# Reshaping a minibinder against a GntR family transcriptional regulator

A helical leucine stood out at the centre of this site on a bacterial GntR family transcriptional regulator, with a serine and a glutamine just before it and a patch of proline and alanines nearby. Facing it was a 73-residue minibinder. Nothing was tested at the bench, so all structures and effects on binding are computed predictions.

Target sequence: MKIDVNSLVPIYVQIANAIEDDILSGTLEESGTCYSQLVIAKELTVNPATAAKGINLLVGRGILEKQRGLAMIITPNAKKKIMNRRKNETFEKLVKDLVNTAKKLDLSQDYVLETIKKHYKEDK

Starting binder: SVLDAYSDEEQAKIIEKADYLFDLYVNDPDEFLAVLRKEGISEDIYDELQGMSVQEQIEAFWGMGAYILFYAQ

The two are predicted to dock like this:
């Protein structure tokens, strides 16, 4: 697992995304156990609370499930959940970039919407 | 490291227990203190943990995990 301390992405998000990558690759199996947050903290030299925050982000995403006194379990269909969320995030990012660019160019909302409608009418 | 004194199987159990304790410490301090009382560990460690470095905290949680699994009676 690698983190980039120079990234604008928060370290706890990088930890969460790296665990998801390991689920997608099959390094971590659905219905199997997830990594120890304290071991992650030691190996990455990060605050244990930061590692815990990354783990809890995955609980909130429905990728991990807490078990009292036991290791976190990777939920069934975790791969599908990860892929669906990442597809949706990619689209949202493209839309945000479009809107930001339109604002920088002083393009009106109406112009942007009509341009989008035009492209929906084109065969491509 | 605290873990060096233990077999691979024992280390896995310690790590699991320590993760559980750390989750309580962060997210449910009242239950963390209740577990300490049940296991006979001084509640003063709660304040001590807040003054520890990252590495000291990790070793402390592994130590408490080992104590609970193998020494608390």
């Amino acid at each position: 697992m690698k983190i980039d301390v120079n990234s604008l992405v928060p370290i706890y998000v990088q930890i969460a995304n790296a665990i998801e990558d390991d689920i997608l690759s099959g390094t971590l199996e659905e219905s199997g156990t997830c990594y120890s947050q304290l071991v992650i903290a030691k190996e990455l030299t990060v605050n244990p609370a930061t590692a815990a925050k990354g783990i809890n982000l995955l609980v909130g995403r429905g990728i991990l499930e807490k078990q009292r006194g036991l290791a976190m379990i990777i939920t069934p269909n975790a791969k599908k959940k990860i892929m669906n969320r990442r597809k949706n995030e990619t689209f949202e990012k493209l839309v945000k970039d479009l809107v930001n660019t339109a604002k920088k160019l002083d393009l009106s909302q109406d112009y942007v919407l009509e341009t989008i409608k035009k492209h929906y009418k084109e065969d491509k | 490291s605290v873990l060096d004194a233990y077999s691979d199987e024992e280390q896995a159990k310690i790590i699991e227990k320590a993760d559980y304790l750390f989750d309580l410490y962060v997210n449910d301090p009242d239950e963390f203190l209740a577990v300490l009382r049940k296991e006979g560990i001084s509640e003063d460690i709660y304040d001590e943990l807040q003054g520890m470095s990252v590495q000291e905290q990790i070793e402390a949680f592994w130590g408490m995990g080992a104590y609970i699994l193998f020494y608390a009676q």

That leucine, target L38, lay against binder F22 on helix 1 and F61 on helix 4. Along helix 1, binder D19 hydrogen-bonded to target S36 and the backbone of Q37 and L38, while binder E16 and D23 reached the target loop running from K66 to A71. On helix 4, binder V54, I58 and W62 together covered target A41, K42 and P48.

## Trial 1: A18D

With A18D, the binder's engagement with the target was predicted to be severely impaired. Binder A18, on helix 1, had only grazed target L38, and the variant could not be placed with confidence. A carboxylate was probably both too large and too polar for a spot beside that leucine.

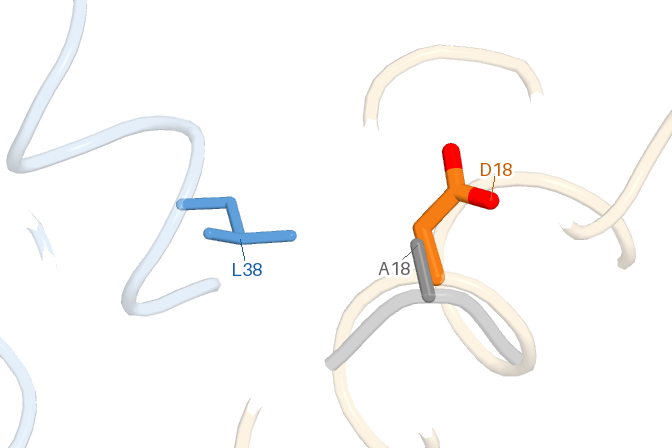
A18D laid onto the earlier design's pose, with the old side chain gray, the new one orange and target L38 blue. Each close-up shows one of several predicted models, with close polar atoms joined by dashes; the description keeps to bonds found in a majority of the models.

## Trial 2: F22M

In the F22M variant, the modelled hold on the target was much weaker. The binder's phenylalanine had rested on target L38, P48, A49 and A52, whereas methionine gave no reliable binding arrangement. Both are hydrophobic, so shape may have mattered, with a flexible, unbranched chain settling poorly on this patch.

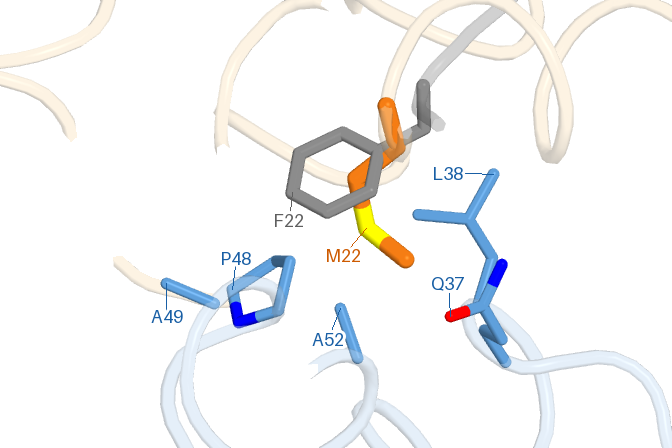
F22M with target Q37, L38, P48, A49 and A52.

## Trial 3: D19H and D23Q

The model suggested that D19H with D23Q left affinity far lower than before, and it found no convincing pose. Binder D19 had capped the start of a target helix, where exposed backbone amides suit a carboxylate, and binder D23 had formed a salt bridge with target K66. Losing the cap was a plausible cause, but the two substitutions could not be separated.

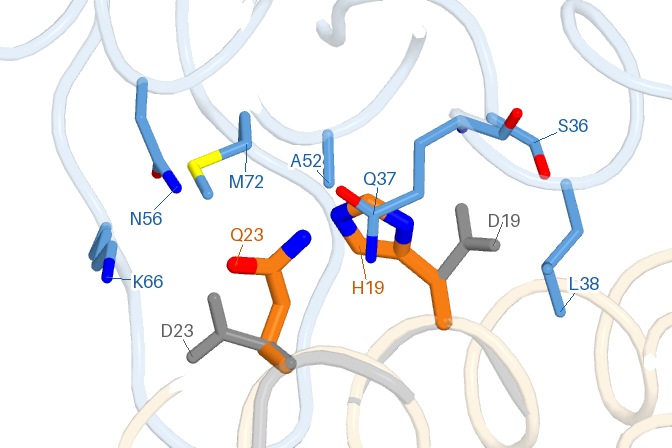
D19H and D23Q laid onto the earlier pose, near target S36, Q37, L38, N56 and K66.

## Trial 4: A18R

Carrying A18R, the binder formed a predicted interaction far weaker than that of the starting design. The alanine's light touch on target L38 gave way to an uncertain placement. Since both charges had now fared badly, the likelier problem was bulk or the burial of any charge.

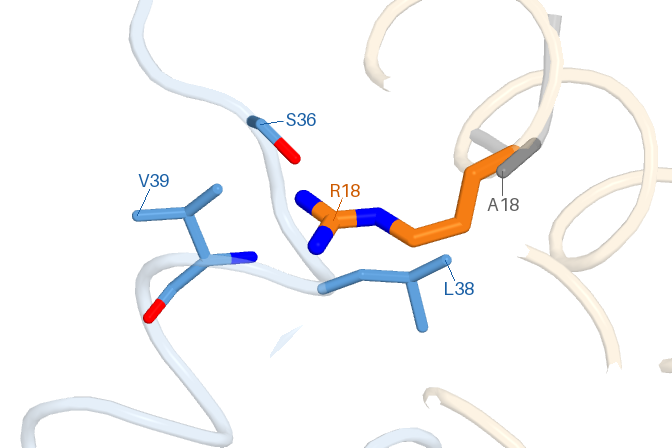
A18R laid onto the earlier pose beside target S36, L38 and V39.

## Trial 5: V54N

Once the binder took on V54N, its computed engagement was greatly enhanced. The valine, on helix 4, had contacted only target P48; asparagine kept that contact and added target N47. An amide probably suited this polar edge of the site better than a hydrocarbon did. The variant became the best design so far, and V54N was carried forward.

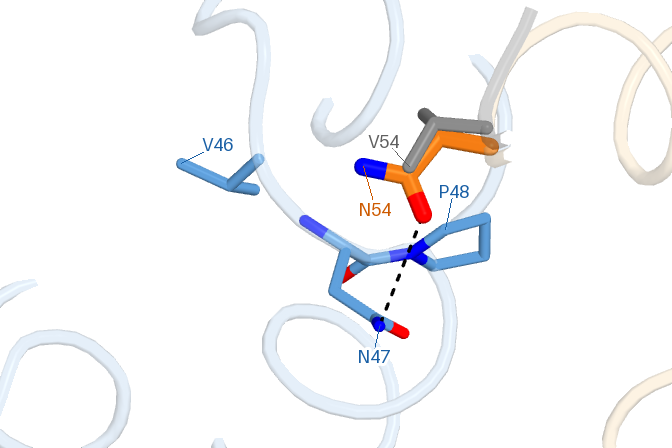
V54N with target V46, N47 and P48.

## Trial 6: D23S and I58L

With D23S and I58L together, the predicted hold was weaker than in the V54N design. There, binder D23 had paired with target K66 and hydrogen-bonded to target N56; serine bonded to target Q37 instead. On helix 4, leucine kept the isoleucine's contacts with target L38, K42 and P48 but lost A41. Binder N27 gained a hydrogen bond to target N56, and binder W62 left target K42. Neither substitution could be blamed alone.

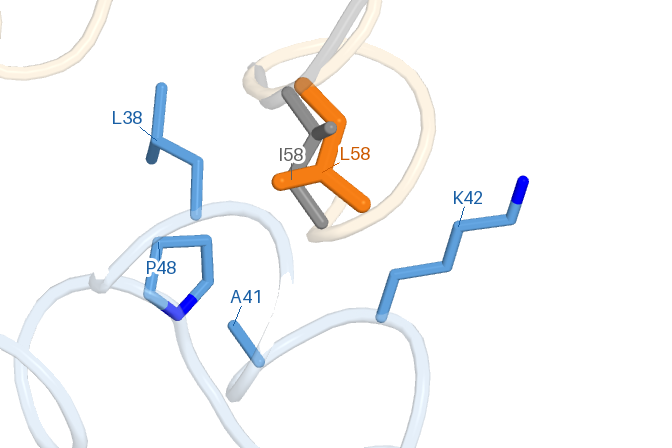
I58L with target L38, A41, K42 and P48.

## Trial 7: W62Y

According to the model, W62Y lowered affinity. The tryptophan on binder helix 4 had lain against target K42, whereas tyrosine leaned on target L38. The smaller, more polar ring may have covered this face of the target helix less fully.

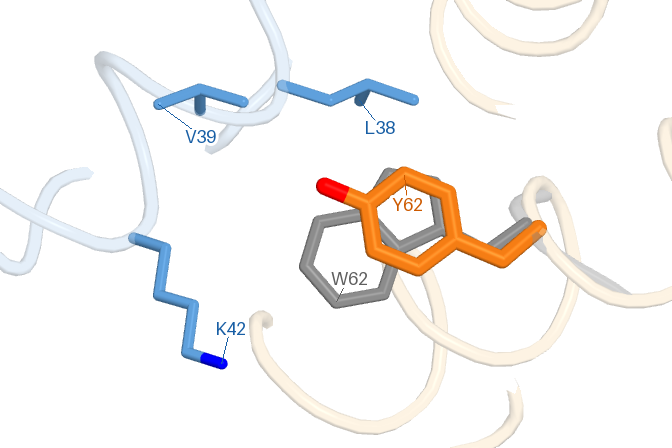
W62Y beside target L38, V39 and K42.

## Trial 8: D23P

Bearing D23P, the binder was expected to interact far more weakly than the best design so far. Proline touched target Q37 but gave up the aspartate's bonds to target N56 and K66, and binder Y20 lost contact with target R68. Proline also lacks a backbone amide hydrogen, so it probably distorted helix 1 in the middle of the interface.

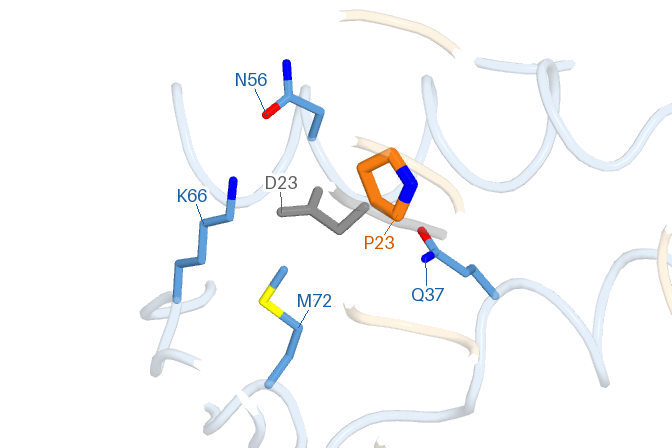
D23P with target Q37, N56, K66 and M72.

## Trial 9: E16Q

With E16Q, predicted engagement was roughly preserved, and the substitution was not kept. The glutamate on binder helix 1 had contacted target L70 and A71 and hydrogen-bonded to the A71 backbone; glutamine simply rested against A71. Neither the charge nor that bond seemed to contribute much.

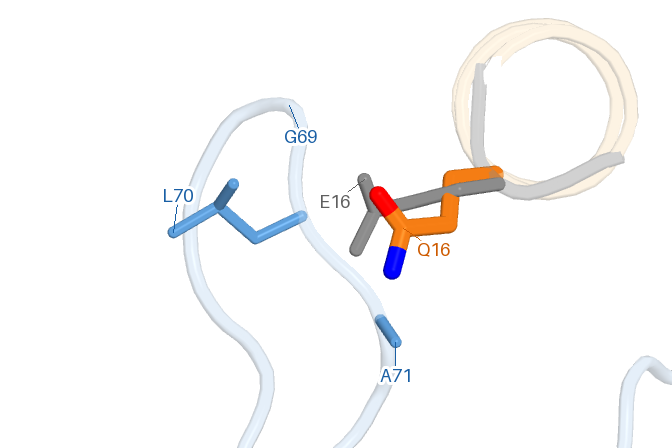
E16Q beside target G69, L70 and A71.

## Trial 10: N27D and I58F

In the variant combining N27D and I58F, the computed hold was much weaker, with no trustworthy pose. Binder N27, on helix 1, had just brushed target N56 and K66, while binder I58 had nestled among target L38, A41, K42 and P48. A phenyl ring may have crowded that space, though the new charge could also have been responsible.

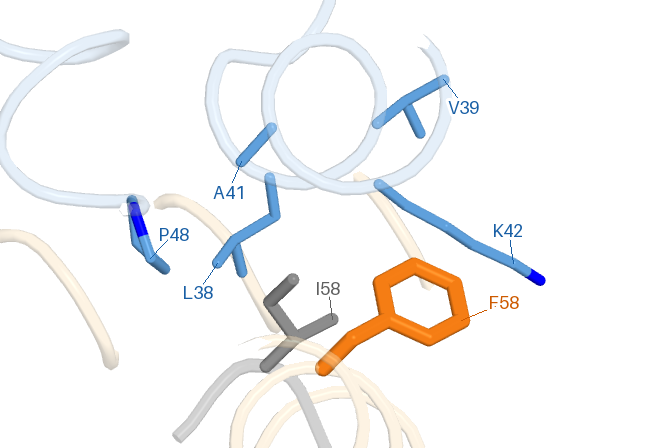
I58F with target L38, V39, A41, K42 and P48.

## Trial 11: A18E and I58L

The model put affinity far lower after A18E and I58L, and could not settle on a placement. Both binder positions had bordered target L38, the alanine only lightly. The result resembled those of the other charged replacements for A18, although a contribution from I58L could not be excluded.

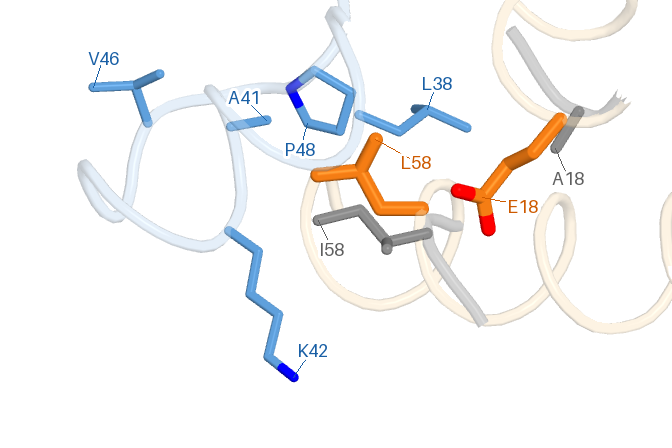
I58L and A18E laid onto the earlier pose, with target L38, A41, K42, V46 and P48.

## Trial 12: F22L

Carrying F22L, the binder formed a stronger predicted interaction than the best design so far. Leucine retained target L38, P48 and A52, and exchanged A49 for Q37. Binder V26 now reached target A49 and A52, and binder N54 reached target V46, although binder I58 lost target P48. The compact, branched side chain apparently filled the patch while letting its neighbours approach. F22L was carried forward with V54N.

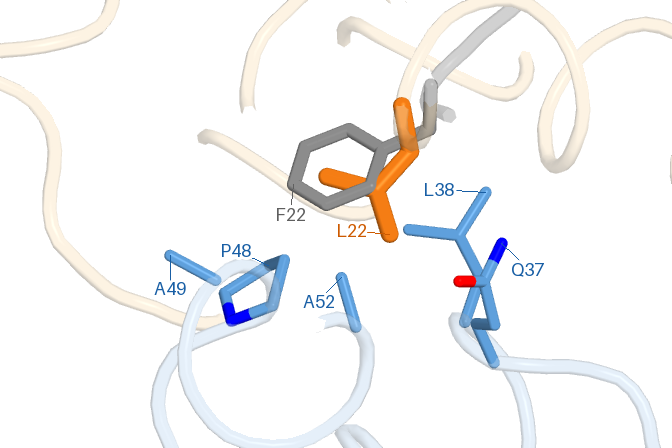
F22L with target Q37, L38, P48, A49 and A52.

## Trial 13: I58V

When the binder took on I58V, modelled engagement stayed about the same. Valine met target A41 and K42, as isoleucine had, so the extra carbon seemed dispensable. Binder N54 gained a hydrogen bond to the backbone of target N47, and binder Q55 touched target K42, without clear net benefit. I58 was retained.

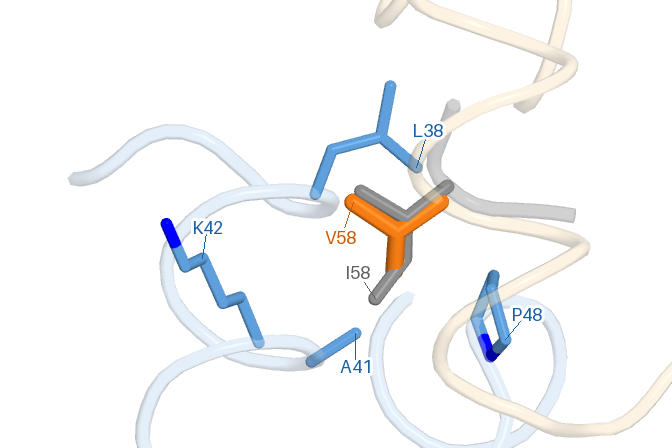
I58V with target L38, A41, K42 and P48.

## Trial 14: S7T

In the S7T variant, the predicted hold was essentially unchanged. This position lay in a binder loop, where neither serine nor threonine made lasting contact with the target, so the added methyl presumably had nothing to act on. The serine stayed.

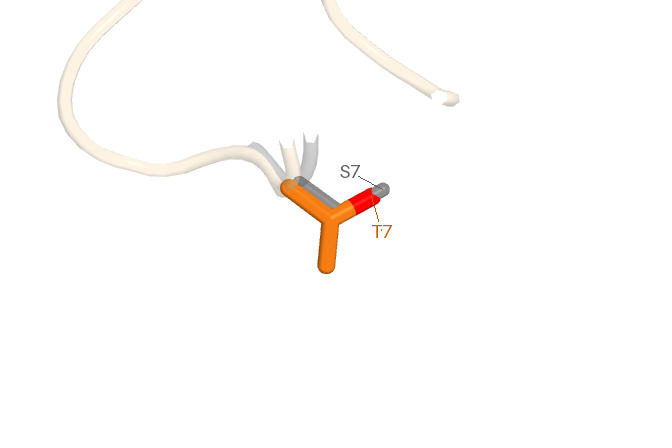
S7T, with no target residue close enough to be drawn.

## Trial 15: W62E

The model suggested that W62E left affinity far lower. In the best design so far, binder W62 lay on target L38; glutamate instead formed a salt bridge with target K42. Binder D23 gained packing against target K66, while binder E16 lost its bond to the backbone of target A71. An exposed ion pair was probably poor compensation for a broad hydrophobic ring.

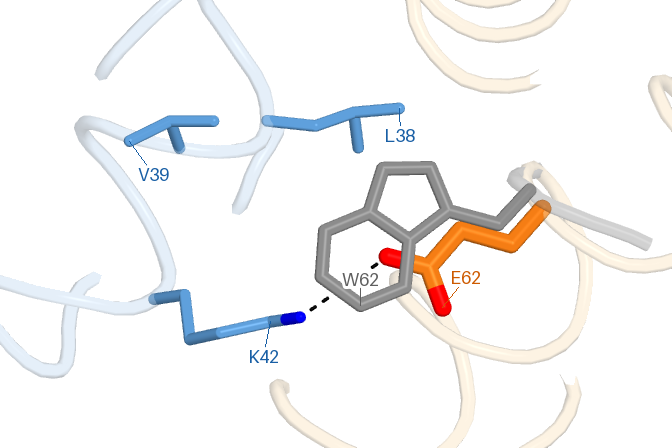
W62E beside target L38, V39 and K42.

## Trial 16: A18I

With A18I, the computed interaction was far weaker than that of the best design so far. Alanine had scarcely met target L38, yet isoleucine left the binder without a dependable pose. Because a hydrophobic replacement fared as the charged ones had, lack of room became the simplest explanation.

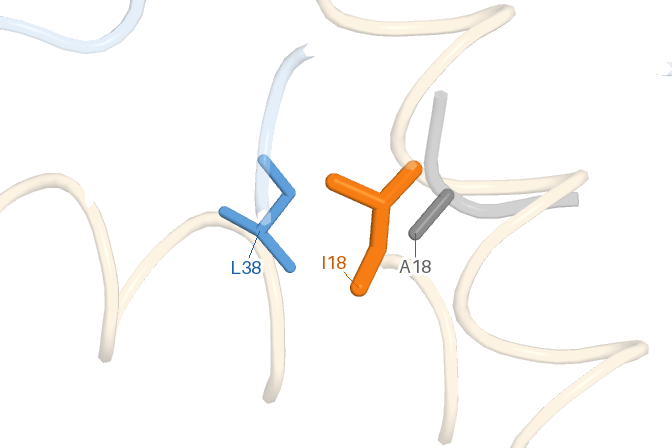
A18I beside target L38.

## Trial 17: I58G

Taking on I58G was predicted to impair engagement severely. The binder's isoleucine had pressed against target A41 and K42, whereas glycine only skimmed target L38 and P48. Removing the side chain likely left a gap, and glycine may also have loosened helix 4.

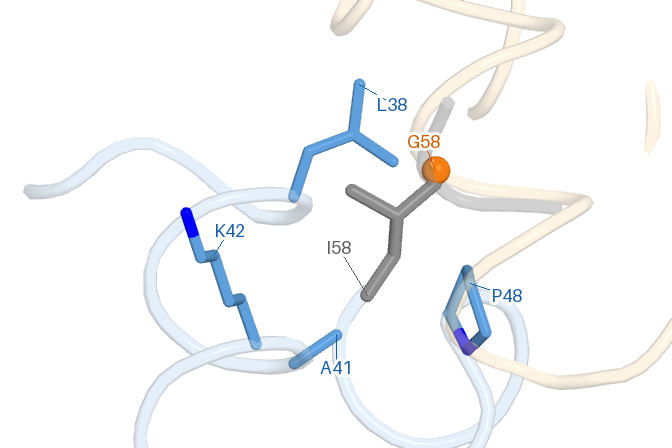
I58G with target L38, A41, K42 and P48.

## Trial 18: E16I and D23S

In the variant with E16I and D23S, the modelled hold was stronger, and both were carried forward. Binder I16 stayed against target L70 without the glutamate's bond to the A71 backbone. Binder S23 traded the salt bridge with target K66 for a hydrogen bond to target Q37, and binder I15 lost target V39. Isoleucine was plausibly a better partner for a leucine, but neither substitution was tried alone, and D23S had earlier appeared in a pair that fared worse.

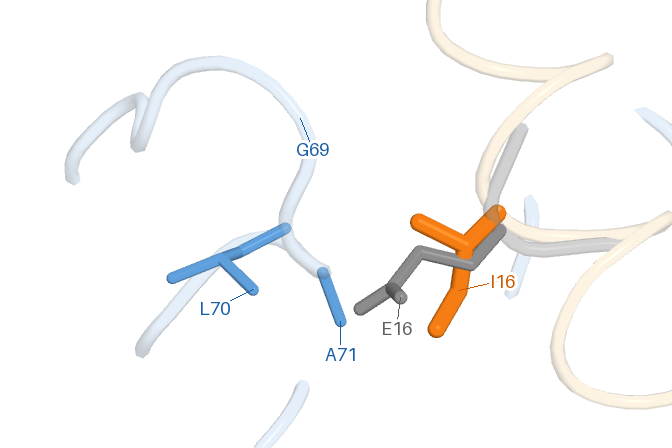
E16I beside target G69, L70 and A71.

## Trial 19: L22V

The model indicated that L22V left affinity lower than before. Valine kept target L38 and P48 but lost the leucine's contacts with target Q37 and A52, probably because it was too short to span the patch. Binder Y20 touched target R68 and binder N54 bonded to the backbone of target N47, but these gains did not make up the difference.

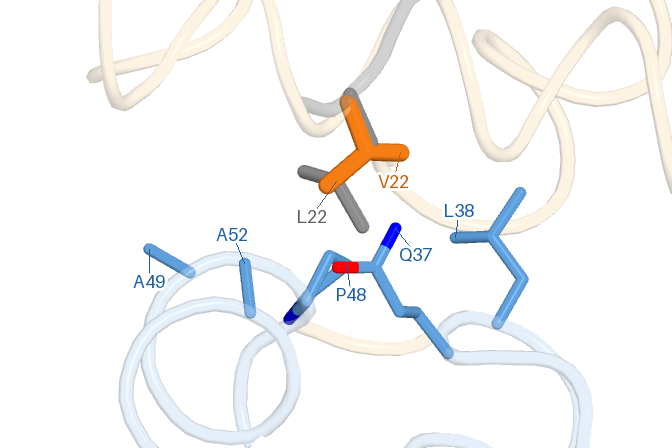
L22V with target Q37, L38, P48, A49 and A52.

## The design with E16I, F22L, D23S and V54N

The best design overall came from trial 18. It had a confidently modelled interface and was predicted to bind far better than the starting design.

Final binder: SVLDAYSDEEQAKIIIKADYLLSLYVNDPDEFLAVLRKEGISEDIYDELQGMSNQEQIEAFWGMGAYILFYAQ

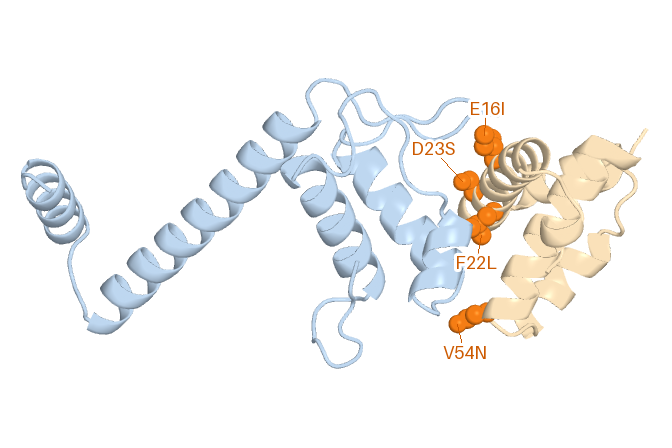
The whole final complex, with the target pale blue, the binder pale orange and the side chains that differ from the start as orange spheres.

## What this target wants from a binder

The predictions favored a closely fitted hydrophobic cover around target L38 and P48. At binder position 22, leucine did better than phenylalanine, methionine or valine, with V26 alongside on target A49 and A52. On helix 4, they favored isoleucine or valine at 58 against target A41 and K42, and tryptophan at 62 over target L38 and K42. Binder F61 also lay on L38 but was never varied.

Around that core, the favored contacts were mostly polar. Binder D19 capped the target helix at S36 to L38, although it was never changed alone. Asparagine at binder position 54, facing target N47, gave the only large predicted gain, and in the final complex binder Q57 and N27 added hydrogen bonds to target N47 and N56, respectively. Isoleucine at 16, by target L70, and serine at 23, by target Q37, were favored as a pair, so the salt bridge to target K66 appeared dispensable.

The predictions argued against proline at binder position 23, glycine at 58, and trading the tryptophan at 62 for a charge. Most consistently, they favored keeping alanine at 18, which made little contact but tolerated none of the larger side chains tried.